Antibody side chains at the surface of TusB

The starting design is an antibody Fv modelled against the sulfurtransferase complex subunit TusB from Gammaproteobacteria, where it sits on a largely helical surface.

Target sequence: MQLHILNSSASLSRCQSSISDTDSIILIEDAVVLSTSILQKVSASIAVFALNDDLARRGINPPDRIKALSFSEFVDLCADHTQCLSW

Starting design: VH: QVQLQQSGPRLVRPSQTLSLTCAISGDSISSGVSILSWIRQSPSRGLEWLGRTYVNIIFKDDYAVSVKSRITVNPDTSRNQFTLQLNSVTPEDTALYYCARLKFTPTEELTVKGYWGQGTLVTVSS VL: QSALTQPASVSGSPGQSITISCTGTSSNIGAFIYVSWYQQHPDKAPKVLLYEVNKRPSGVSSRFSGSKSGNTASLTISGLQAEDQADYHCSSYADDNETVFGGGTKLTVL

A model of the two together, with the target as the first chain:
Amino acid sequence: MQLHILNSSASLSRCQSSISDTDSIILIEDAVVLSTSILQKVSASIAVFALNDDLARRGINPPDRIKALSFSEFVDLCADHTQCLSW
Amino acid sequence: QVQLQQSGPRLVRPSQTLSLTCAISGDSISSGVSILSWIRQSPSRGLEWLGRTYVNIIFKDDYAVSVKSRITVNPDTSRNQFTLQLNSVTPEDTALYYCARLKFTPTEELTVKGYWGQGTLVTVSS
Amino acid sequence: QSALTQPASVSGSPGQSITISCTGTSSNIGAFIYVSWYQQHPDKAPKVLLYEVNKRPSGVSSRFSGSKSGNTASLTISGLQAEDQADYHCSSYADDNETVFGGGTKLTVL
């Protein structure tokens, strides 16, 4: 299981072919703008998260399916995956 | 027993660079995820955060706007320490300087531990 | 002049609960969950009591609890003890990823 860390609006196109059905995605920095569209572009089996402070800074309320994580929850999320990949 | 031990000068001349070191004993700086910070304290301004750097997580360094042009915080994993450099100091940089670590260890339950150095009183004067 | 406003002093008797407020703006406490509280005894370094509003690091007593509502964060100390006599500081993330501190509150145990 891999965690894909996306930090820009372009990150999804760079990683999309590398995502398997058991993987997770977290949106950080500018990538949090993808919260409005990403669920239509990835398999329903893929868990999608976003970093709370990046959402708050940009005034974004994500869909209910995208969980907003604190810093400490992000640390736990990374530890729950065998590998973390930054795009 | 984990400790943050500070070293550096007590007197620095105006326009020089203030350099402080925070050495970690009893644990590795690379163990877990860490937020490494420098904070100073003065009677007139209280506690003032200067900057932070991260270990084992992908965030960029952050610096206080008031010192951003003059400050660097550097981790040195090979020496198990991190440093503060503050350029072009003035008497207004006189303060008690602290280093701090907030360490996150993701075990079965997340363990979070906070550490502060003993403080280094720095006087900036001619 | 601190970015966050704390009362200069509070007092309480052993066994009581006390609350210390920390008021900021919509650009710091109102926007971010990265609110911390620190205890500082005379001539000692601060010690972190709470992070992320209400989370306790390992080894911190459950007598310390935190909350926030709007632009105000609160530290509550229950079962007040003599060793709780200290200065208490709050901090919060702010715009530009800065951290800002309150002016501190001196707690006196009567």
């Amino acid at each position: 299981m891999q965690l894909h860390i996306l930090n820009s609006s372009a990150s999804l196109s760079r990683c999309q072919s590398s995502i398997s059905d058991t993987d997770s995605i977290i949106l950080i920095e500018d990538a949090v703008v993808l919260s409005t569209s990403i669920l239509q572009k990835v398999s329903a089996s893929i868990a999608v998260f976003a970093l709370n402070d990046d959402l708050a800074r940009r005034g974004i309320n994500p869909p209910d399916r995208i969980k907003a994580l604190s810093f400490s929850e992000f640390v736990d999320l990374c530890a729950d995956h065998t590998q973390c990949l930054s795009w | 027993q984990v400790q943050l031990q500070q070293s550096g000068p007590r007197l620095v001349r105006p326009s020089q660079t203030l350099s402080l070191t925070c050495a970690i004993s009893g644990d590795s700086i690379s163990s877990g995820v860490s937020i490494l910070s420098w904070i100073r304290q003065s009677p007139s301004r209280g506690l003032e955060w200067l900057g932070r750097t991260y270990v084992n997580i992908i965030f960029k360094d952050d610096y206080a706007v008031s010192v951003k042009s003059r400050i660097t915080v550097n981790p040195d994993t090979s020496r198990n320490q991190f440093t503060l450099q503050l350029n072009s100091v003035t008497p207004e940089d006189t303060a008690l300087y602290y280093c701090a670590r907030l360490k996150f260890t993701p075990t079965e339950e997340l363990t979070v531990k906070g550490y502060w150095g003993q403080g280094t009183l720095v006087t900036v004067s001619s | 002049q601190s970015a966050l406003t704390q009362p200069a002093s509070v007092s309480g008797s052993p066994g009581q609960s006390i609350t210390i407020s920390c008021t900021g703006t919509s650009s710091n406490i109102g926007a971010f969950i990265y609110v911390s509280w620190y205890q500082q005894h005379p001539d000692k370094a601060p010690k972190v009591l709470l992070y992320e509003v209400n989370k306790r690091p390992s080894g911190v007593s459950s007598r310390f609890s935190g909350s926030k509502s709007g632009n105000t964060a609160s530290l509550t100390i229950s079962g007040l003890q003599a060793e709780d006599q200290a200065d208490y500081h709050c901090s919060s993330y702010a715009d530009d990823n800065e951290t800002v501190f309150g002016g501190g509150t001196k707690l006196t145990v009567l």

Residues are numbered sequentially along each chain, not by an antibody numbering scheme. Heavy-chain V33, I35, Y54, I57, F59 and F104 gather around target F71, while light-chain E52 hydrogen-bonds to the flanking target residues S70 and S72. Light-chain F32 and Y34 rest against target D53, and light-chain N97 hydrogen-bonds to target R57. All structures and outcomes here are computed predictions, untested by experiment.

Step 1. Problem: What does light-chain A31->R, in CDR-L1, do to the starting design?

Solution: Predicted affinity increases greatly, and this becomes the working design. Alanine only grazes target A56, whereas the longer arginine packs against it. Light-chain Y93 also gains a hydrogen bond to target R57, so the benefit may come from a closer fit along this helix.

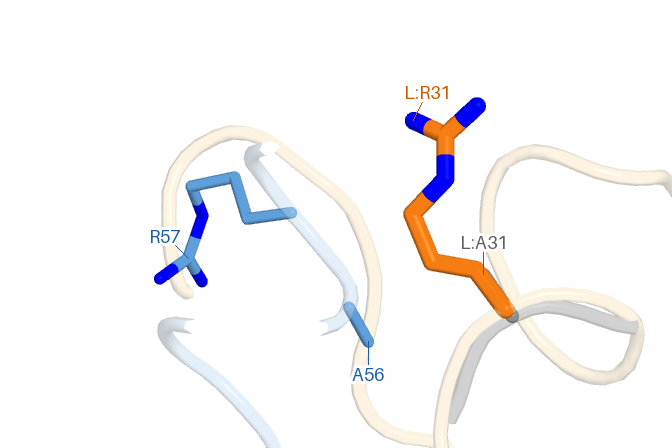
Light-chain A31->R beside target A56 and R57, with the old side chain gray, the new one orange and target residues blue. Only one of the repeated predictions is pictured each time, with dashes for its possible hydrogen bonds; some don't hold up in repeat predictions, and the text doesn't count them.

Step 2. Problem: How do heavy-chain I35->A in CDR-H1 and I58->L in CDR-H2 fare together?

Solution: The pair ranks far worse and is dropped. Alanine loses the packing that heavy-chain I35 provides on target F71. Heavy-chain I58 brushes target I28 and S86, and leucine brushes only S86. Thinner hydrophobic cover on F71 is the likelier cause, though neither substitution is tested alone.

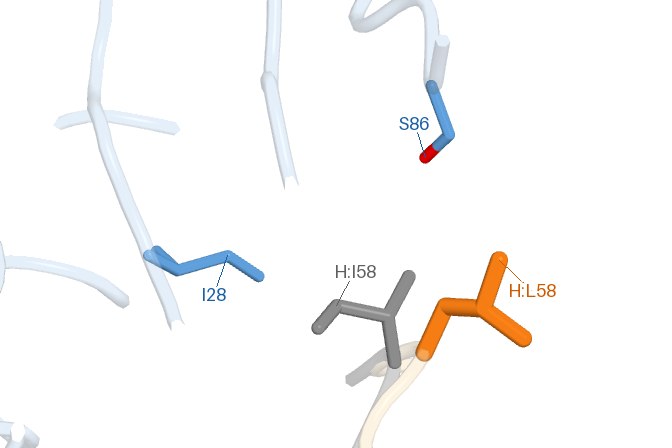
Heavy-chain I58->L with target I28 and S86.

Step 3. Problem: What follows from heavy-chain F104->V in CDR-H3?

Solution: The variant is predicted to bind much more weakly, so phenylalanine stays. Valine still meets target S72 and V75 but no longer reaches F71. Packing also disappears between heavy-chain L110 and target D76, light-chain F32 and target R57, and light-chain I33 and target N52. The large ring appears to help seat both chains.

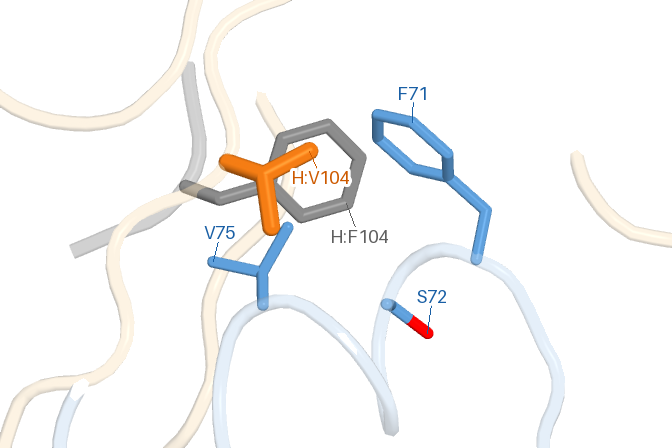
Heavy-chain F104->V with target F71, S72 and V75.

Step 4. Problem: How does light-chain I33->S in CDR-L1 compare with the working design?

Solution: Predicted affinity decreases sharply, and isoleucine is kept. It lies against target N52 and S70, while the small serine makes no lasting contact. Even polar target residues offer surface to pack against, and losing that fit probably explains the cost.

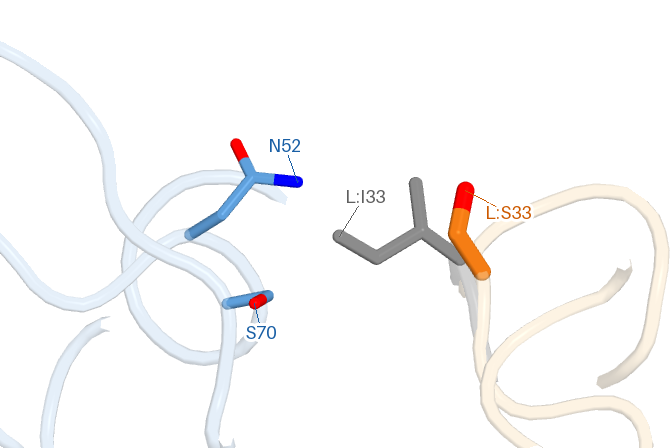
Light-chain I33->S with target N52 and S70.

Step 5. Problem: What happens with heavy-chain P106->R in CDR-H3 plus light-chain Y93->L in CDR-L3?

Solution: The pair is predicted to improve binding, and both are carried forward. Proline rests on target V75 and A79. Arginine keeps the A79 contact, forms salt bridges with target D76 and D80, and hydrogen-bonds to the D76 backbone. Leucine gives up the tyrosine's hydrogen bond to target R57, and heavy-chain L110 leaves target D76. Charge pairing plausibly outweighs these losses, but the credit belongs to the pair.

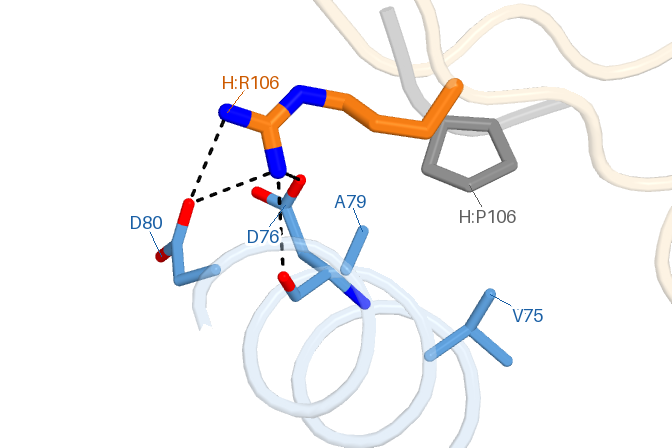
Heavy-chain P106->R with target V75, D76, A79 and D80.

Step 6. Problem: What is the effect of heavy-chain R106->S with the light-chain framework substitution Y51->L?

Solution: This ranks far worse, and neither is adopted. Serine hydrogen-bonds to target D76 but cannot form the salt bridges, and leucine loses the tyrosine's faint touch on target S72. Some packing is gained elsewhere, while hydrogen bonds from light-chain Y34 to target D53 and light-chain K55 to target S72 vanish. The result fits a preference for positive charge beside the target's aspartates, without isolating it.

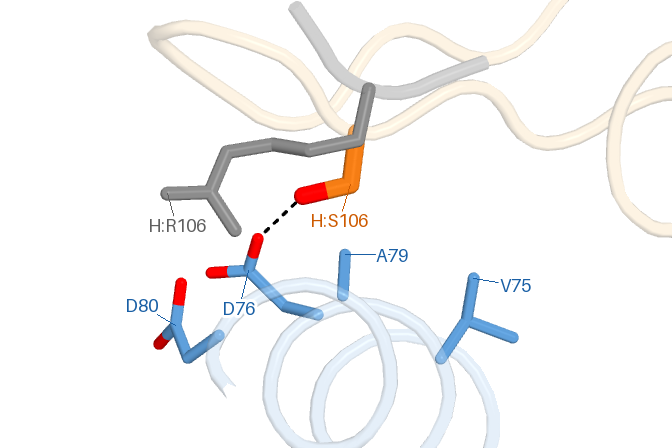
Heavy-chain R106->S with target V75, D76, A79 and D80.

Step 7. Problem: How does the design respond to heavy-chain F59->V in CDR-H2 and light-chain Y34->D in CDR-L1?

Solution: It is predicted to bind more tightly, and both join the working design. Phenylalanine packs against target L51, F71 and F74, whereas valine only skims E29, F71 and F74. Tyrosine packs and hydrogen-bonds at target D53 and F71, whereas aspartate offers just a hydrogen bond from its backbone to D53.

Elsewhere, the backbone of heavy-chain K60 gains a hydrogen bond to target E29, and heavy-chain I58 and F104 settle on target S86 and V75 respectively, while light-chain I33 leaves target N52. Smaller side chains may let the loops sit differently, although the contacts do not clearly explain the gain.

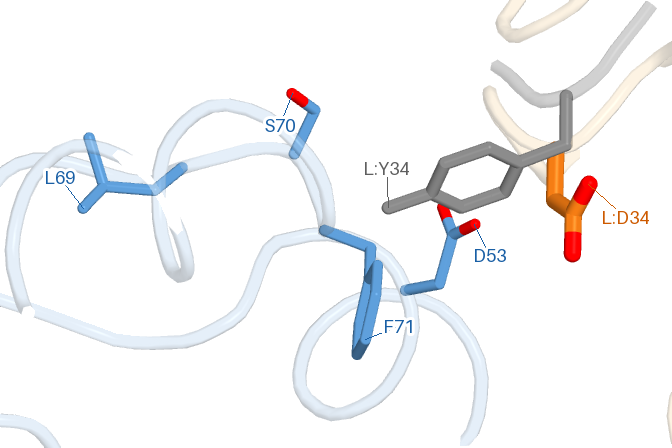
Light-chain Y34->D with target D53, L69, S70 and F71.

Step 8. Problem: Where do light-chain E52->S in CDR-L2 and D95->E in CDR-L3 leave the design?

Solution: Predicted affinity decreases greatly, and the pair is set aside. Light-chain E52 hydrogen-bonds to target S70 and S72 and to the backbone of F71 and S72. The shorter serine keeps none of this, and light-chain K55 loses its bonds to the same target serines. The backbone hydrogen bond from light-chain position 95 to target R57 also goes, so either substitution could contribute.

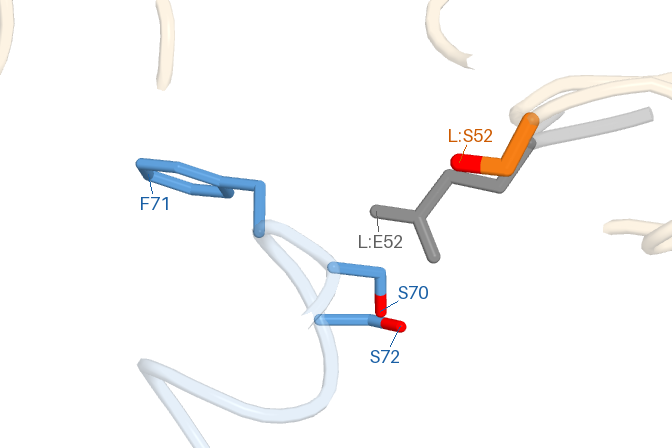
Light-chain E52->S with target S70, F71 and S72.

Step 9. Problem: What does light-chain D34->P do in CDR-L1?

Solution: It is predicted to impair binding severely, so aspartate remains. Proline touches target D53, but the backbone hydrogen bond is gone. Light-chain R31 and F32 both leave target A56, and F32 trades target D53 for N52. Proline has no amide hydrogen and restricts the backbone, which probably unsettles the loop.

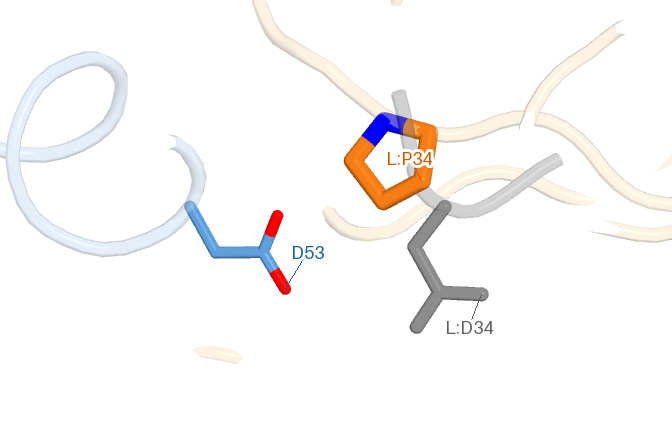
Light-chain D34->P with target D53.

Step 10. Problem: How do light-chain I33->Y and E52->S rank in combination?

Solution: They rank far worse and are not kept. Tyrosine preserves the isoleucine's backbone hydrogen bond to target D53 and its packing on S70, though not its packing on D53. With serine, the hydrogen bonds from light-chain E52 and K55 again disappear, and renewed contact between heavy-chain L110 and target D76 does not compensate. The resemblance to step 8 points toward the missing glutamate.

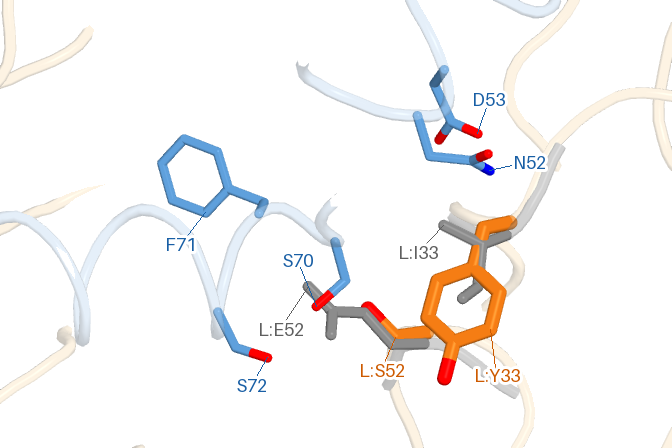
Light-chain I33->Y and E52->S with target N52, D53, S70, F71 and S72.

Step 11. Problem: What comes of heavy-chain G114->A in CDR-H3 with light-chain F32->Y in CDR-L1?

Solution: Predicted affinity is about the same, and the working design stands. Neither residue at heavy-chain 114 holds a contact with the target. Either ring at light-chain 32 lies against target D53, A56 and R57, suggesting that the added hydroxyl matters little.

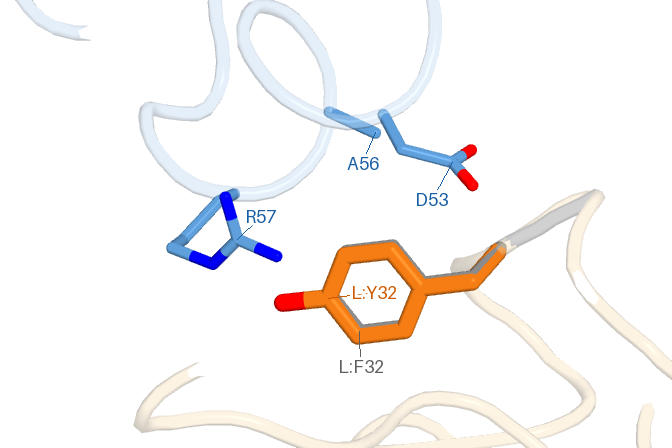
Light-chain F32->Y with target D53, A56 and R57.

Step 12. Problem: How does light-chain D34->N fare?

Solution: It ranks about level, and aspartate is retained. Asparagine is similar in size and makes the same backbone hydrogen bond to target D53. Taken with step 9, this suggests that the backbone matters more here than the negative charge.

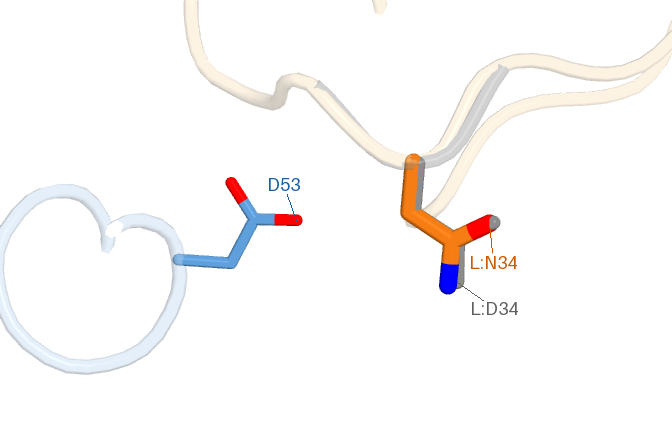
Light-chain D34->N with target D53.

Step 13. Problem: What results from heavy-chain I58->F in CDR-H2 and E108->D in CDR-H3?

Solution: Predicted binding is essentially unchanged, and neither is carried forward. Phenylalanine rests on target S86 as isoleucine does, so its extra bulk seems to add little. Neither acidic residue at heavy-chain 108 engages the target consistently.

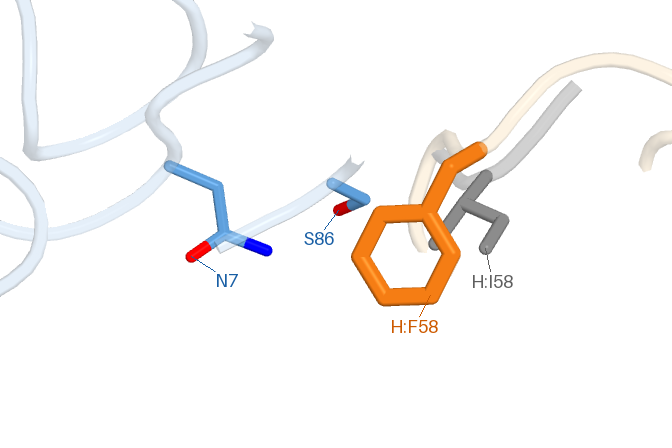
Heavy-chain I58->F with target N7 and S86.

Step 14. Problem: What happens when light-chain E52->N in CDR-L2 accompanies light-chain N97->W in CDR-L3?

Solution: The variant ranks far worse and is discarded. It replaces both the glutamate that bonds to target S70, F71 and S72 and the asparagine that bonds to target R57. The variant cannot be placed reliably on the target, so its contacts are unknown and cannot explain the result.

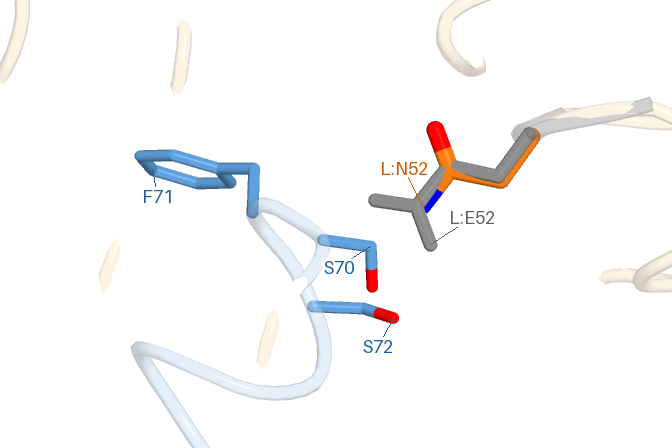
Light-chain E52->N, laid onto the working design's pose, with target S70, F71 and S72.

Step 15. Problem: What is the effect of light-chain K55->S in CDR-L2?

Solution: Predicted affinity holds roughly steady, and lysine stays. Serine loses the hydrogen bonds to target S70 and S72, while light-chain N97 gains packing on target R57. The lysine's bonds therefore seem dispensable, which strengthens the inference that light-chain E52 is the more important loss in steps 8 and 10.

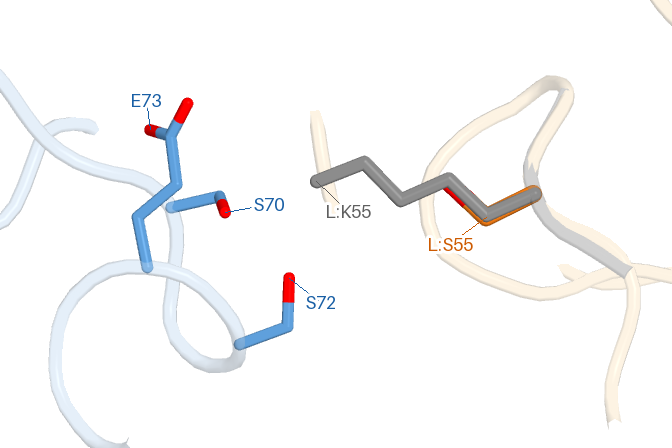
Light-chain K55->S with target S70, S72 and E73.

The best design overall is the working design from step 7, which ranks far better than the start and has a confidently predicted interface. It carries heavy-chain F59->V and P106->R, and light-chain A31->R, Y34->D and Y93->L.

Final design: VH: QVQLQQSGPRLVRPSQTLSLTCAISGDSISSGVSILSWIRQSPSRGLEWLGRTYVNIIVKDDYAVSVKSRITVNPDTSRNQFTLQLNSVTPEDTALYYCARLKFTRTEELTVKGYWGQGTLVTVSS VL: QSALTQPASVSGSPGQSITISCTGTSSNIGRFIDVSWYQQHPDKAPKVLLYEVNKRPSGVSSRFSGSKSGNTASLTISGLQAEDQADYHCSSLADDNETVFGGGTKLTVL

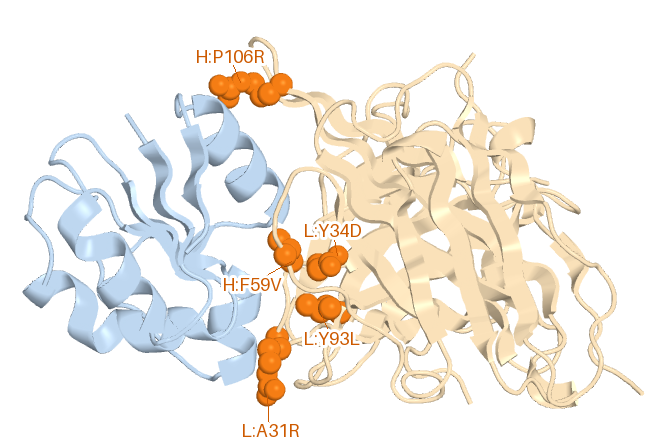
The final complex, with the target pale blue, the binder pale orange and side chains that differ from the start as orange spheres.

Against this target, the predictions favor hydrophobic cover around target F71 from heavy-chain V33, I35, Y54, I57 and the large ring of F104. They favor arginine at light-chain 31 beside target A56, an aromatic ring at light-chain 32, and isoleucine at light-chain 33 against target D53 and S70. On evidence from paired substitutions, they also favor arginine at heavy-chain 106 for target D76 and D80, and glutamate at light-chain 52 for target S70 through S72. Light-chain 34 can be aspartate or asparagine, with its backbone bonded to target D53.

The predictions argue against proline at light-chain 34 and against shrinking heavy-chain F104 or light-chain I33. Less directly, they argue against trimming heavy-chain I35 or R106 or replacing light-chain E52. They leave more freedom at heavy-chain 58, which accepts phenylalanine, and at light-chain 55, which accepts serine.